# Reading a Binder Interface, One Substitution at a Time

The target is a CheY-like chemotaxis protein from Mangrovibacterium, and the sequence shown may be one domain of it.

Target sequence: MIVVDSLKILIAEDVESNFLYLNAVLSKIKAEIVWAKNGREAVELFKKHENFDLILMDLQMPEMNGYEATRLIKSINPNIRIIAQTAFAMAEDRAKALEAGCDEYLAKPIRSKDLLNLVEKFMHV

Starting binder, a 63-residue minibinder: MSPEEEAELAELIAELRELLEPLFPNREDRERFIRWIERRPNVEVIEELIANLKFDAEEEEEQ

Every structure and every outcome below is computed, with binding judged from the modelled interface; nothing here has been measured.

## Helix 3 and helix 2 against S17, L20 and Y21

What does E48R do? E48 sits on the binder's helix 3, where it touches the target's S17 and hydrogen-bonds to it. The parent here is the starting design.

Predicted binding is essentially unchanged, so the parent stays. R48 keeps only a marginal contact with S17. The hydrogen bond seems to be worth little in this model.

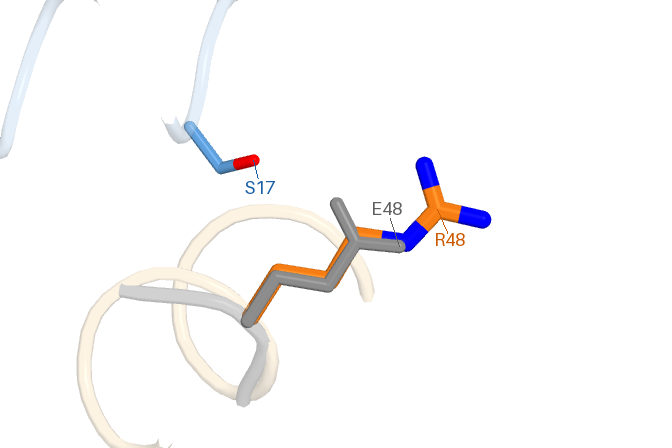
Close-up of E48R, with the old side chain gray, the new one orange and the target's S17 blue. Only one of the repeated predictions is pictured each time, with dashes for its possible hydrogen bonds; a bond that most other predictions lack is treated as absent in the text.

What if two hydrophobic residues change together, F33M on helix 2 and L49V on helix 3? In the parent, F33 lies against the target's L20, N23 and A24, while L49 covers L20 and Y21.

This mutant is predicted to bind far worse, and the parent is kept. The model no longer places the binder reliably, so no new contacts can be read. Both substitutions alter the nonpolar surface facing L20, which may be the trouble, but the pair can't be split into separate effects.

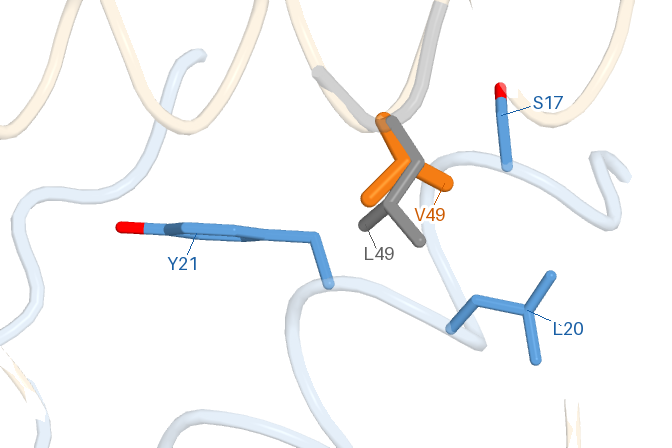
Close-up of L49V, with the target's S17, L20 and Y21.

## The first loop, the tail and helix 1

How does F24L fare? F24 is in the loop after the binder's helix 1, resting against the target's A24 and S27.

The mutant is predicted to bind better, and it becomes the parent. L24 still touches S27 but gives up A24. A smaller, non-aromatic side chain may simply suit this spot better, though the contact list alone doesn't show why.

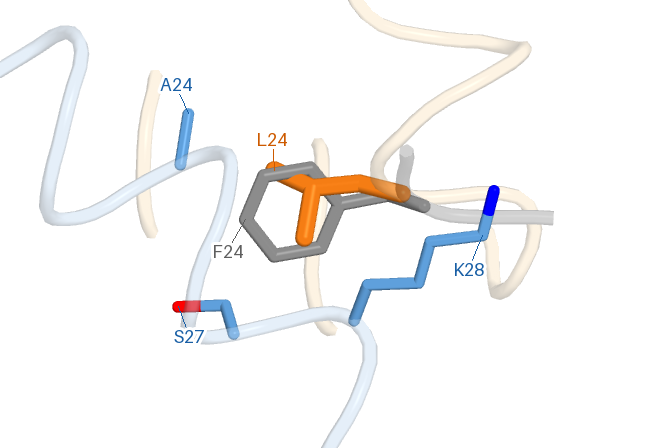
Close-up of F24L, with the target's A24, S27 and K28.

Does Q63T matter? Q63 is the binder's last residue, in a loose tail with no steady contact to the target.

Predicted binding is about the same, and the parent stands. T63 makes no steady contact either, which probably explains the indifference.

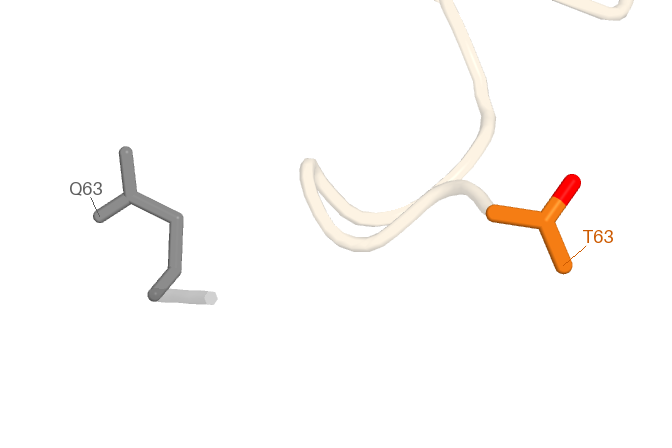
Close-up of Q63T, with the old binder laid onto the new pose and no target residue near enough to be drawn.

And L20I, on helix 1? L20 only grazes the target's A24.

The mutant is expected to be neither a stronger nor a weaker binder, so the parent remains. I20 loses even that faint contact. The original touch was so slight that its loss likely costs little.

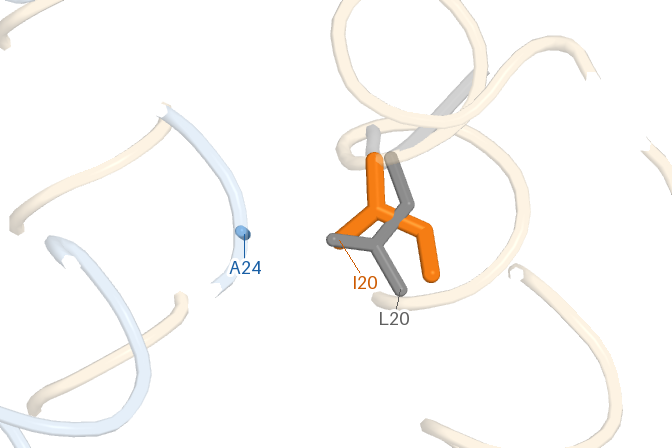
Close-up of L20I, with the target's A24.

Can helix 1 do without a side chain at position 23, as in L23G? L23 presses against the target's A24 and V25.

The mutant is expected to be a far weaker binder, and the parent is retained. The predicted placement is too uncertain to give contacts. Glycine offers no side chain to cover A24 and V25, a plausible reason for the collapse.

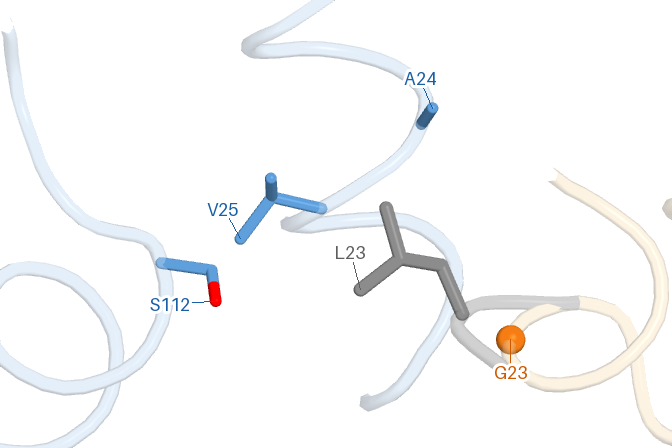
Close-up of L23G, laid onto the earlier design's pose, with the target's A24, V25 and S112.

## Helix 3 across Y21 and S112

What comes of N52L? N52, on the binder's helix 3, sits against the target's Y21.

Predicted binding is improved, and this mutant is the new parent. L52 touches the same Y21. The partner hasn't changed but the chemistry has: a nonpolar leucine probably suits the tyrosine's aromatic ring better than a polar amide does.

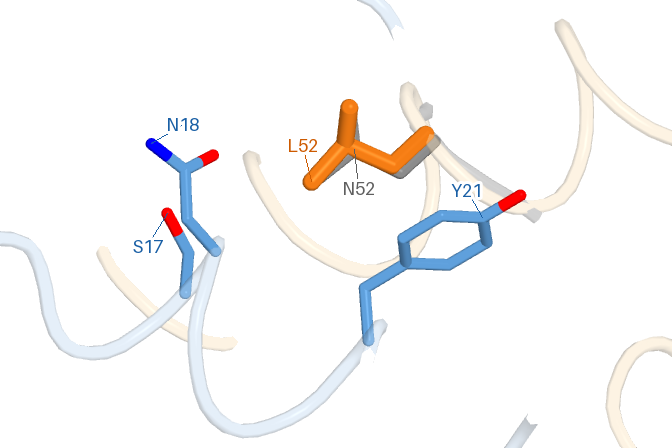
Close-up of N52L, with the target's S17, N18 and Y21.

Next door, what does L53Q do? L53 also lies against the target's Y21.

The mutant is predicted to bind far worse, and the parent holds. No dependable pose comes out of the model. Here a polar amide replaces a nonpolar side chain beside Y21, the reverse of the previous change, and that loss of hydrophobic contact may be to blame.

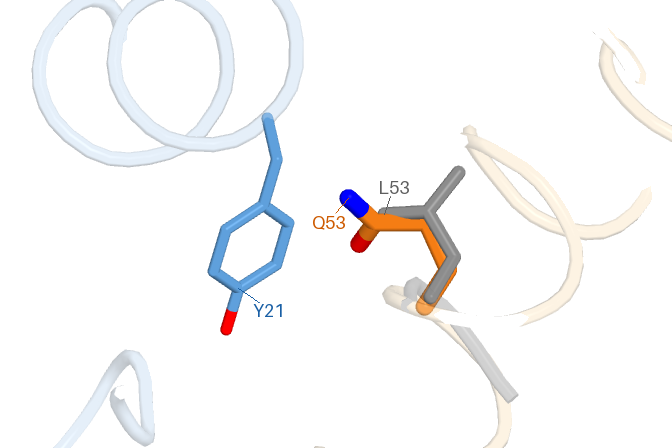
Close-up of L53Q, laid onto the earlier design's pose, with the target's Y21.

What if L20G on helix 1 is joined by D56M on helix 3? L20 has only its faint brush with the target's A24. D56 is far busier: its side chain hydrogen-bonds to Y21 and to S112, including S112's backbone.

Predicted binding is greatly reduced, and the parent is unchanged. The model can't settle the binder's position. Methionine can't replace the charged, hydrogen-bonding aspartate, but glycine arrived on helix 1 at the same time, so the blame remains unassigned.

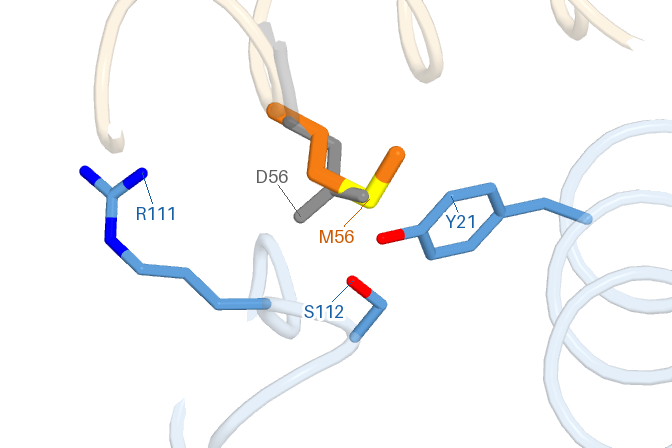
Close-up of D56M, laid onto the earlier design's pose, with the target's Y21, R111 and S112.

## From A24 and V25 to R111

Could a larger ring on helix 1 offset a smaller residue on helix 2? This mutant combines L23W with F33S. L23 covers the target's A24 and V25, and F33 covers L20, N23 and A24.

It is predicted to bind worse, and the parent stays. W23 reaches A24, V25, K28 and S112, and the binder's W36 now meets L20. But S33 touches nothing steadily, and the salt bridge from the binder's D29 to the target's K30 disappears. The small, polar serine may cost more than the tryptophan gains, though the two were not tried apart.

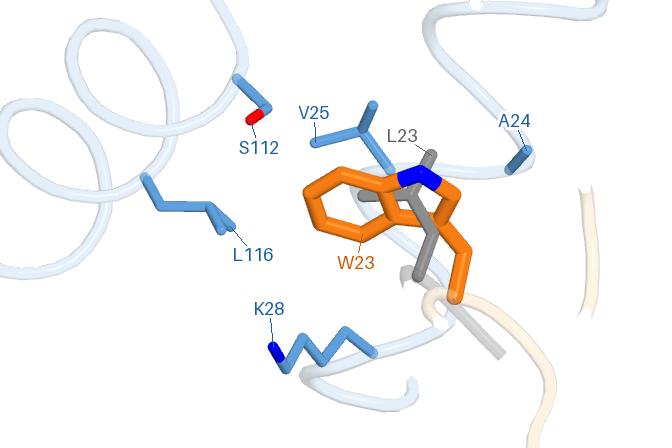
Close-up of L23W, with the target's A24, V25, K28, S112 and L116.

What does D56L do alone? The aspartate again starts with its hydrogen bonds to the target's Y21 and S112.

The mutant is expected to be a weaker binder, so D56 is kept. L56 lies against Y21 and P109, and the hydrogen bonds are gone. Elsewhere, L23's backbone gains a hydrogen bond to K28 and L24 trades S27 for A24, while F55 leaves R111 and the binder's R32 comes near the like-charged K30. The lost hydrogen bonds are the likeliest cost.

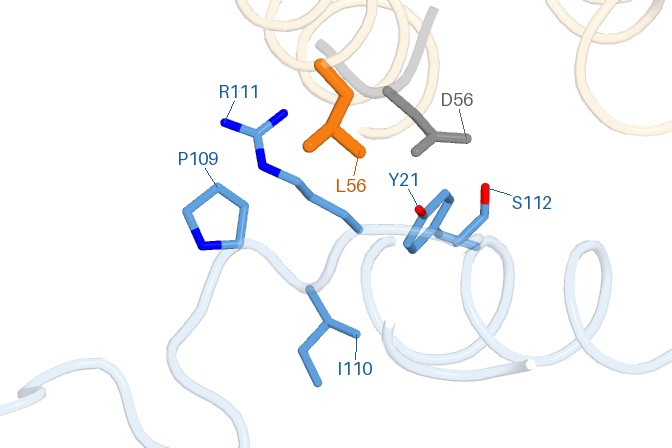
Close-up of D56L, with the target's Y21, P109, I110, R111 and S112.

What happens when W36L on helix 2 comes with E59A on helix 3? In the parent, W36 has no steady contact with the target, whereas E59 forms a salt bridge with the target's R111.

Predicted binding is improved, and the double mutant becomes the parent. L36 lightly meets L20 and N23. A59 still touches R111, without the salt bridge. L23's backbone now hydrogen-bonds to K28, and L24 reaches K28 too. The salt bridge is evidently not essential in this model, but which substitution brings the gain is unknown.

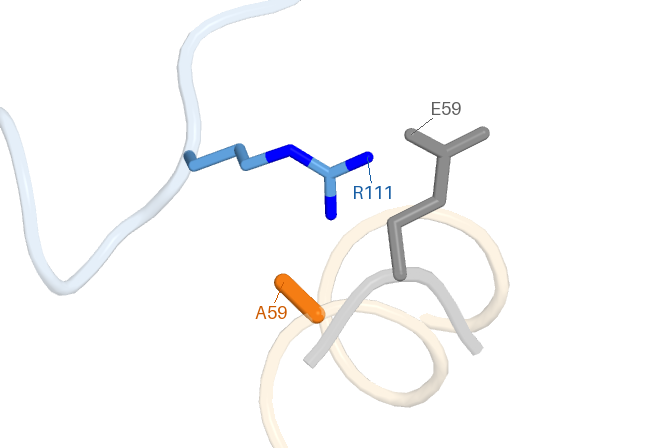
Close-up of E59A, with the target's R111.

## S17, A24 and L20 revisited

If a charge at position 48 is optional, what about none at all, in E48I? E48 still hydrogen-bonds to the target's S17.

Predicted binding stays level, and so does the parent. I48 keeps touching S17 but forms no hydrogen bond. This again suggests that the bond adds little.

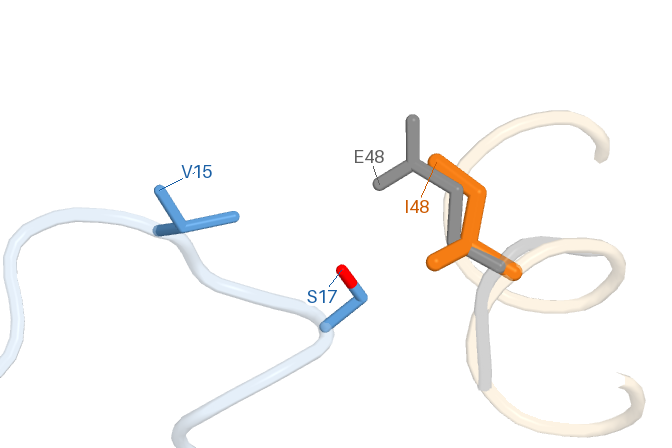
Close-up of E48I, with the target's V15 and S17.

Does an aromatic ring help helix 1 in L23F? L23 touches the target's A24 and V25, and its backbone hydrogen-bonds to K28.

The mutant comes out about even, and the parent is kept. F23 holds those contacts and adds K28 and S112. Both side chains are hydrophobic, which may be why either serves; the wider reach brings no predicted gain.

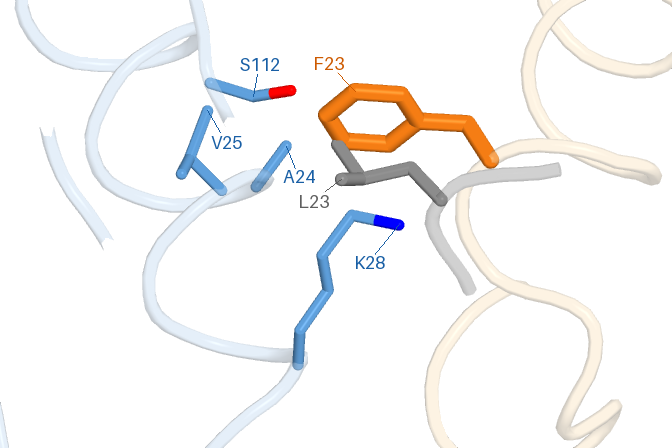
Close-up of L23F, with the target's A24, V25, K28 and S112.

Is L36M any different? L36, on helix 2, lightly meets the target's L20 and N23.

Predicted binding doesn't move appreciably, and the parent remains. M36 makes the same light contacts, as one nonpolar side chain replaces another. Farther off, L23 loses A24 and its backbone bond to K28, and L24 loses K28; the contacts don't explain why this costs nothing.

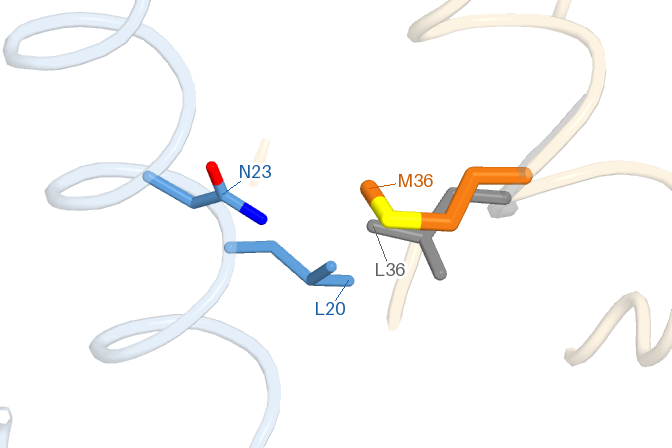
Close-up of L36M, with the target's L20 and N23.

And if position 48 keeps its negative charge on a shorter side chain, as in E48D? The glutamate's partner is still the target's S17.

The mutant is expected to bind about as well as the parent, which stays. D48 has only a slight contact with S17, consistent with a position that contributes little.

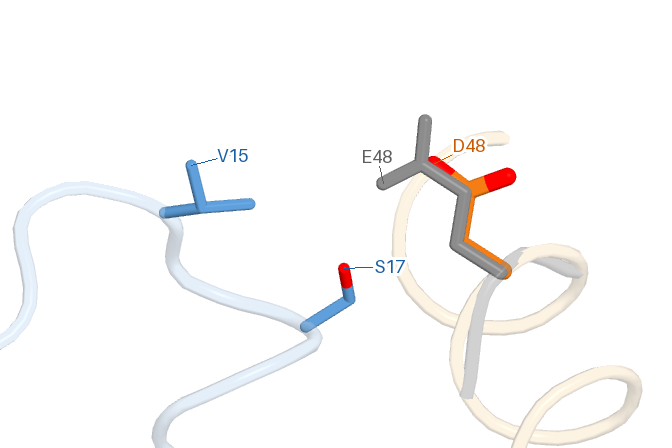
Close-up of E48D, with the target's V15 and S17.

## L20, K28 and S27 once more

Can position 49 carry a charge, as in L49K? L49, on helix 3, covers the target's L20 and Y21.

The mutant is predicted to bind far worse, and the parent is retained. K49 hydrogen-bonds to S17 and N18, but the whole binder shifts. L23 moves onto Y21, L24 onto A24, and R32 forms a salt bridge with E16, while L23's backbone bond to K28 and L24's contacts with S27 and K28 are lost. Giving up nonpolar cover over L20 and Y21 probably outweighs the new polar contacts.

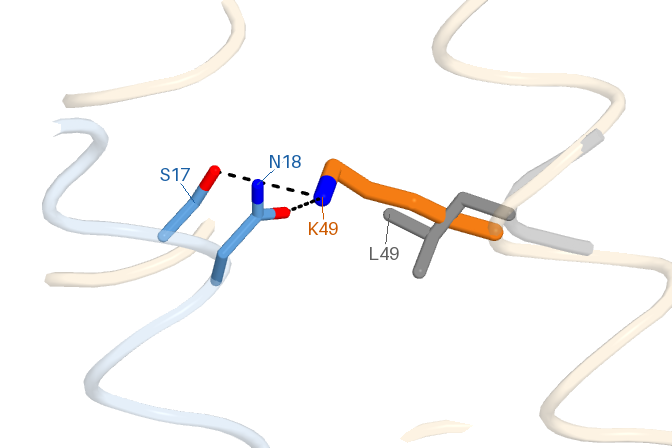
Close-up of L49K, with the old binder laid onto the new pose and the target's S17 and N18.

Since the target's K28 is positively charged, would L23E suit it? L23 touches A24 and V25, with its backbone bonded to K28.

Predicted binding is reduced, and the parent stays. E23 does form a salt bridge with K28 and a hydrogen bond to S112, and P22's backbone bonds to K28. Yet A24 and V25 are left uncovered, L24 loses K28, and the binder's I37 loses L20. The missing hydrophobic contact likely matters more than the charge pairing.

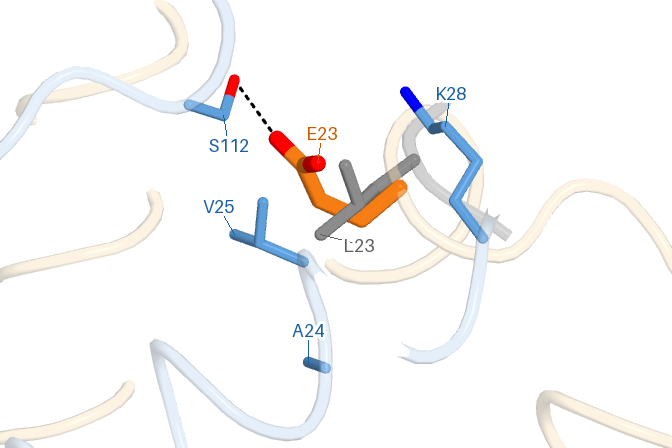
Close-up of L23E, with the target's A24, V25, K28 and S112.

Finally, what does L24W do in the loop? L24 lies against the target's S27 and K28.

The mutant is expected to be a far weaker binder, and the parent holds. W24 touches A24 and S27, as the original phenylalanine did. L23's backbone loses K28, F33 loses N23 and I37 loses L20, while the tail's Q63 gains R111. A bulky aromatic side chain seems a poor fit here.

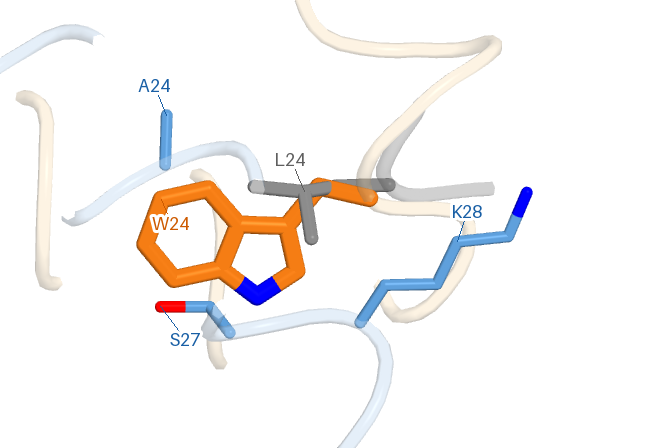
Close-up of L24W, with the target's A24, S27 and K28.

## What this target wants from a binder

The best design carries F24L, W36L, N52L and E59A, and is predicted to bind far better than the starting design.

Final binder: MSPEEEAELAELIAELRELLEPLLPNREDRERFIRLIERRPNVEVIEELIALLKFDAEAEEEQ

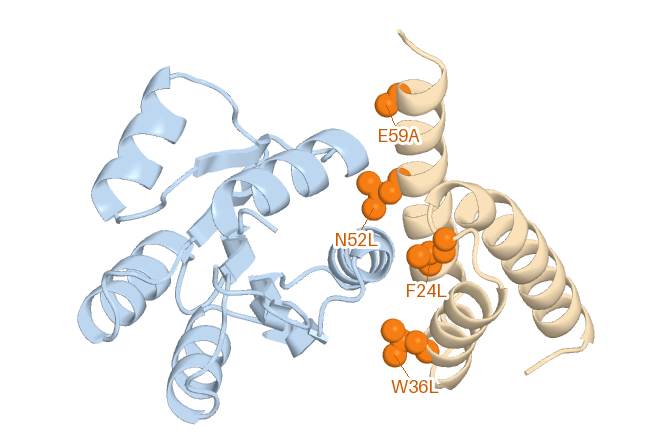
The whole final complex, with the target pale blue, the binder pale orange and the side chains that differ from the start shown as orange spheres.

The predictions favor a nonpolar face with one well-placed polar anchor. On helix 3, positions 49, 52 and 53 meet the target's L20 and Y21, and leucine is the best choice tried at each; lysine at 49 and glutamine at 53 are strongly disfavored. Position 56 is the anchor: aspartate, bonded to Y21 and S112, is preferred to leucine.

On helix 1, position 23 should be hydrophobic to cover A24 and V25. Leucine and phenylalanine do equally well, while glycine and glutamate do not. In the loop, position 24 favors leucine over phenylalanine, and tryptophan is worse still. F33 fills the space near L20, N23 and A24, and both mutants that replaced it are predicted to be weaker, but each carried a second substitution, so its importance is likely, not shown.

Some positions are forgiving. Position 48 accepts arginine, isoleucine or aspartate without predicted change, and the tail at 63 matters little. Leucine at 36 and alanine at 59 work well together, with their separate shares unknown. The main thing to avoid is trading hydrophobic cover over A24, V25, L20 or Y21 for a new charge or hydrogen bond: where that was tried alone, at 23 and 49, the new polar contacts did not make up for the loss.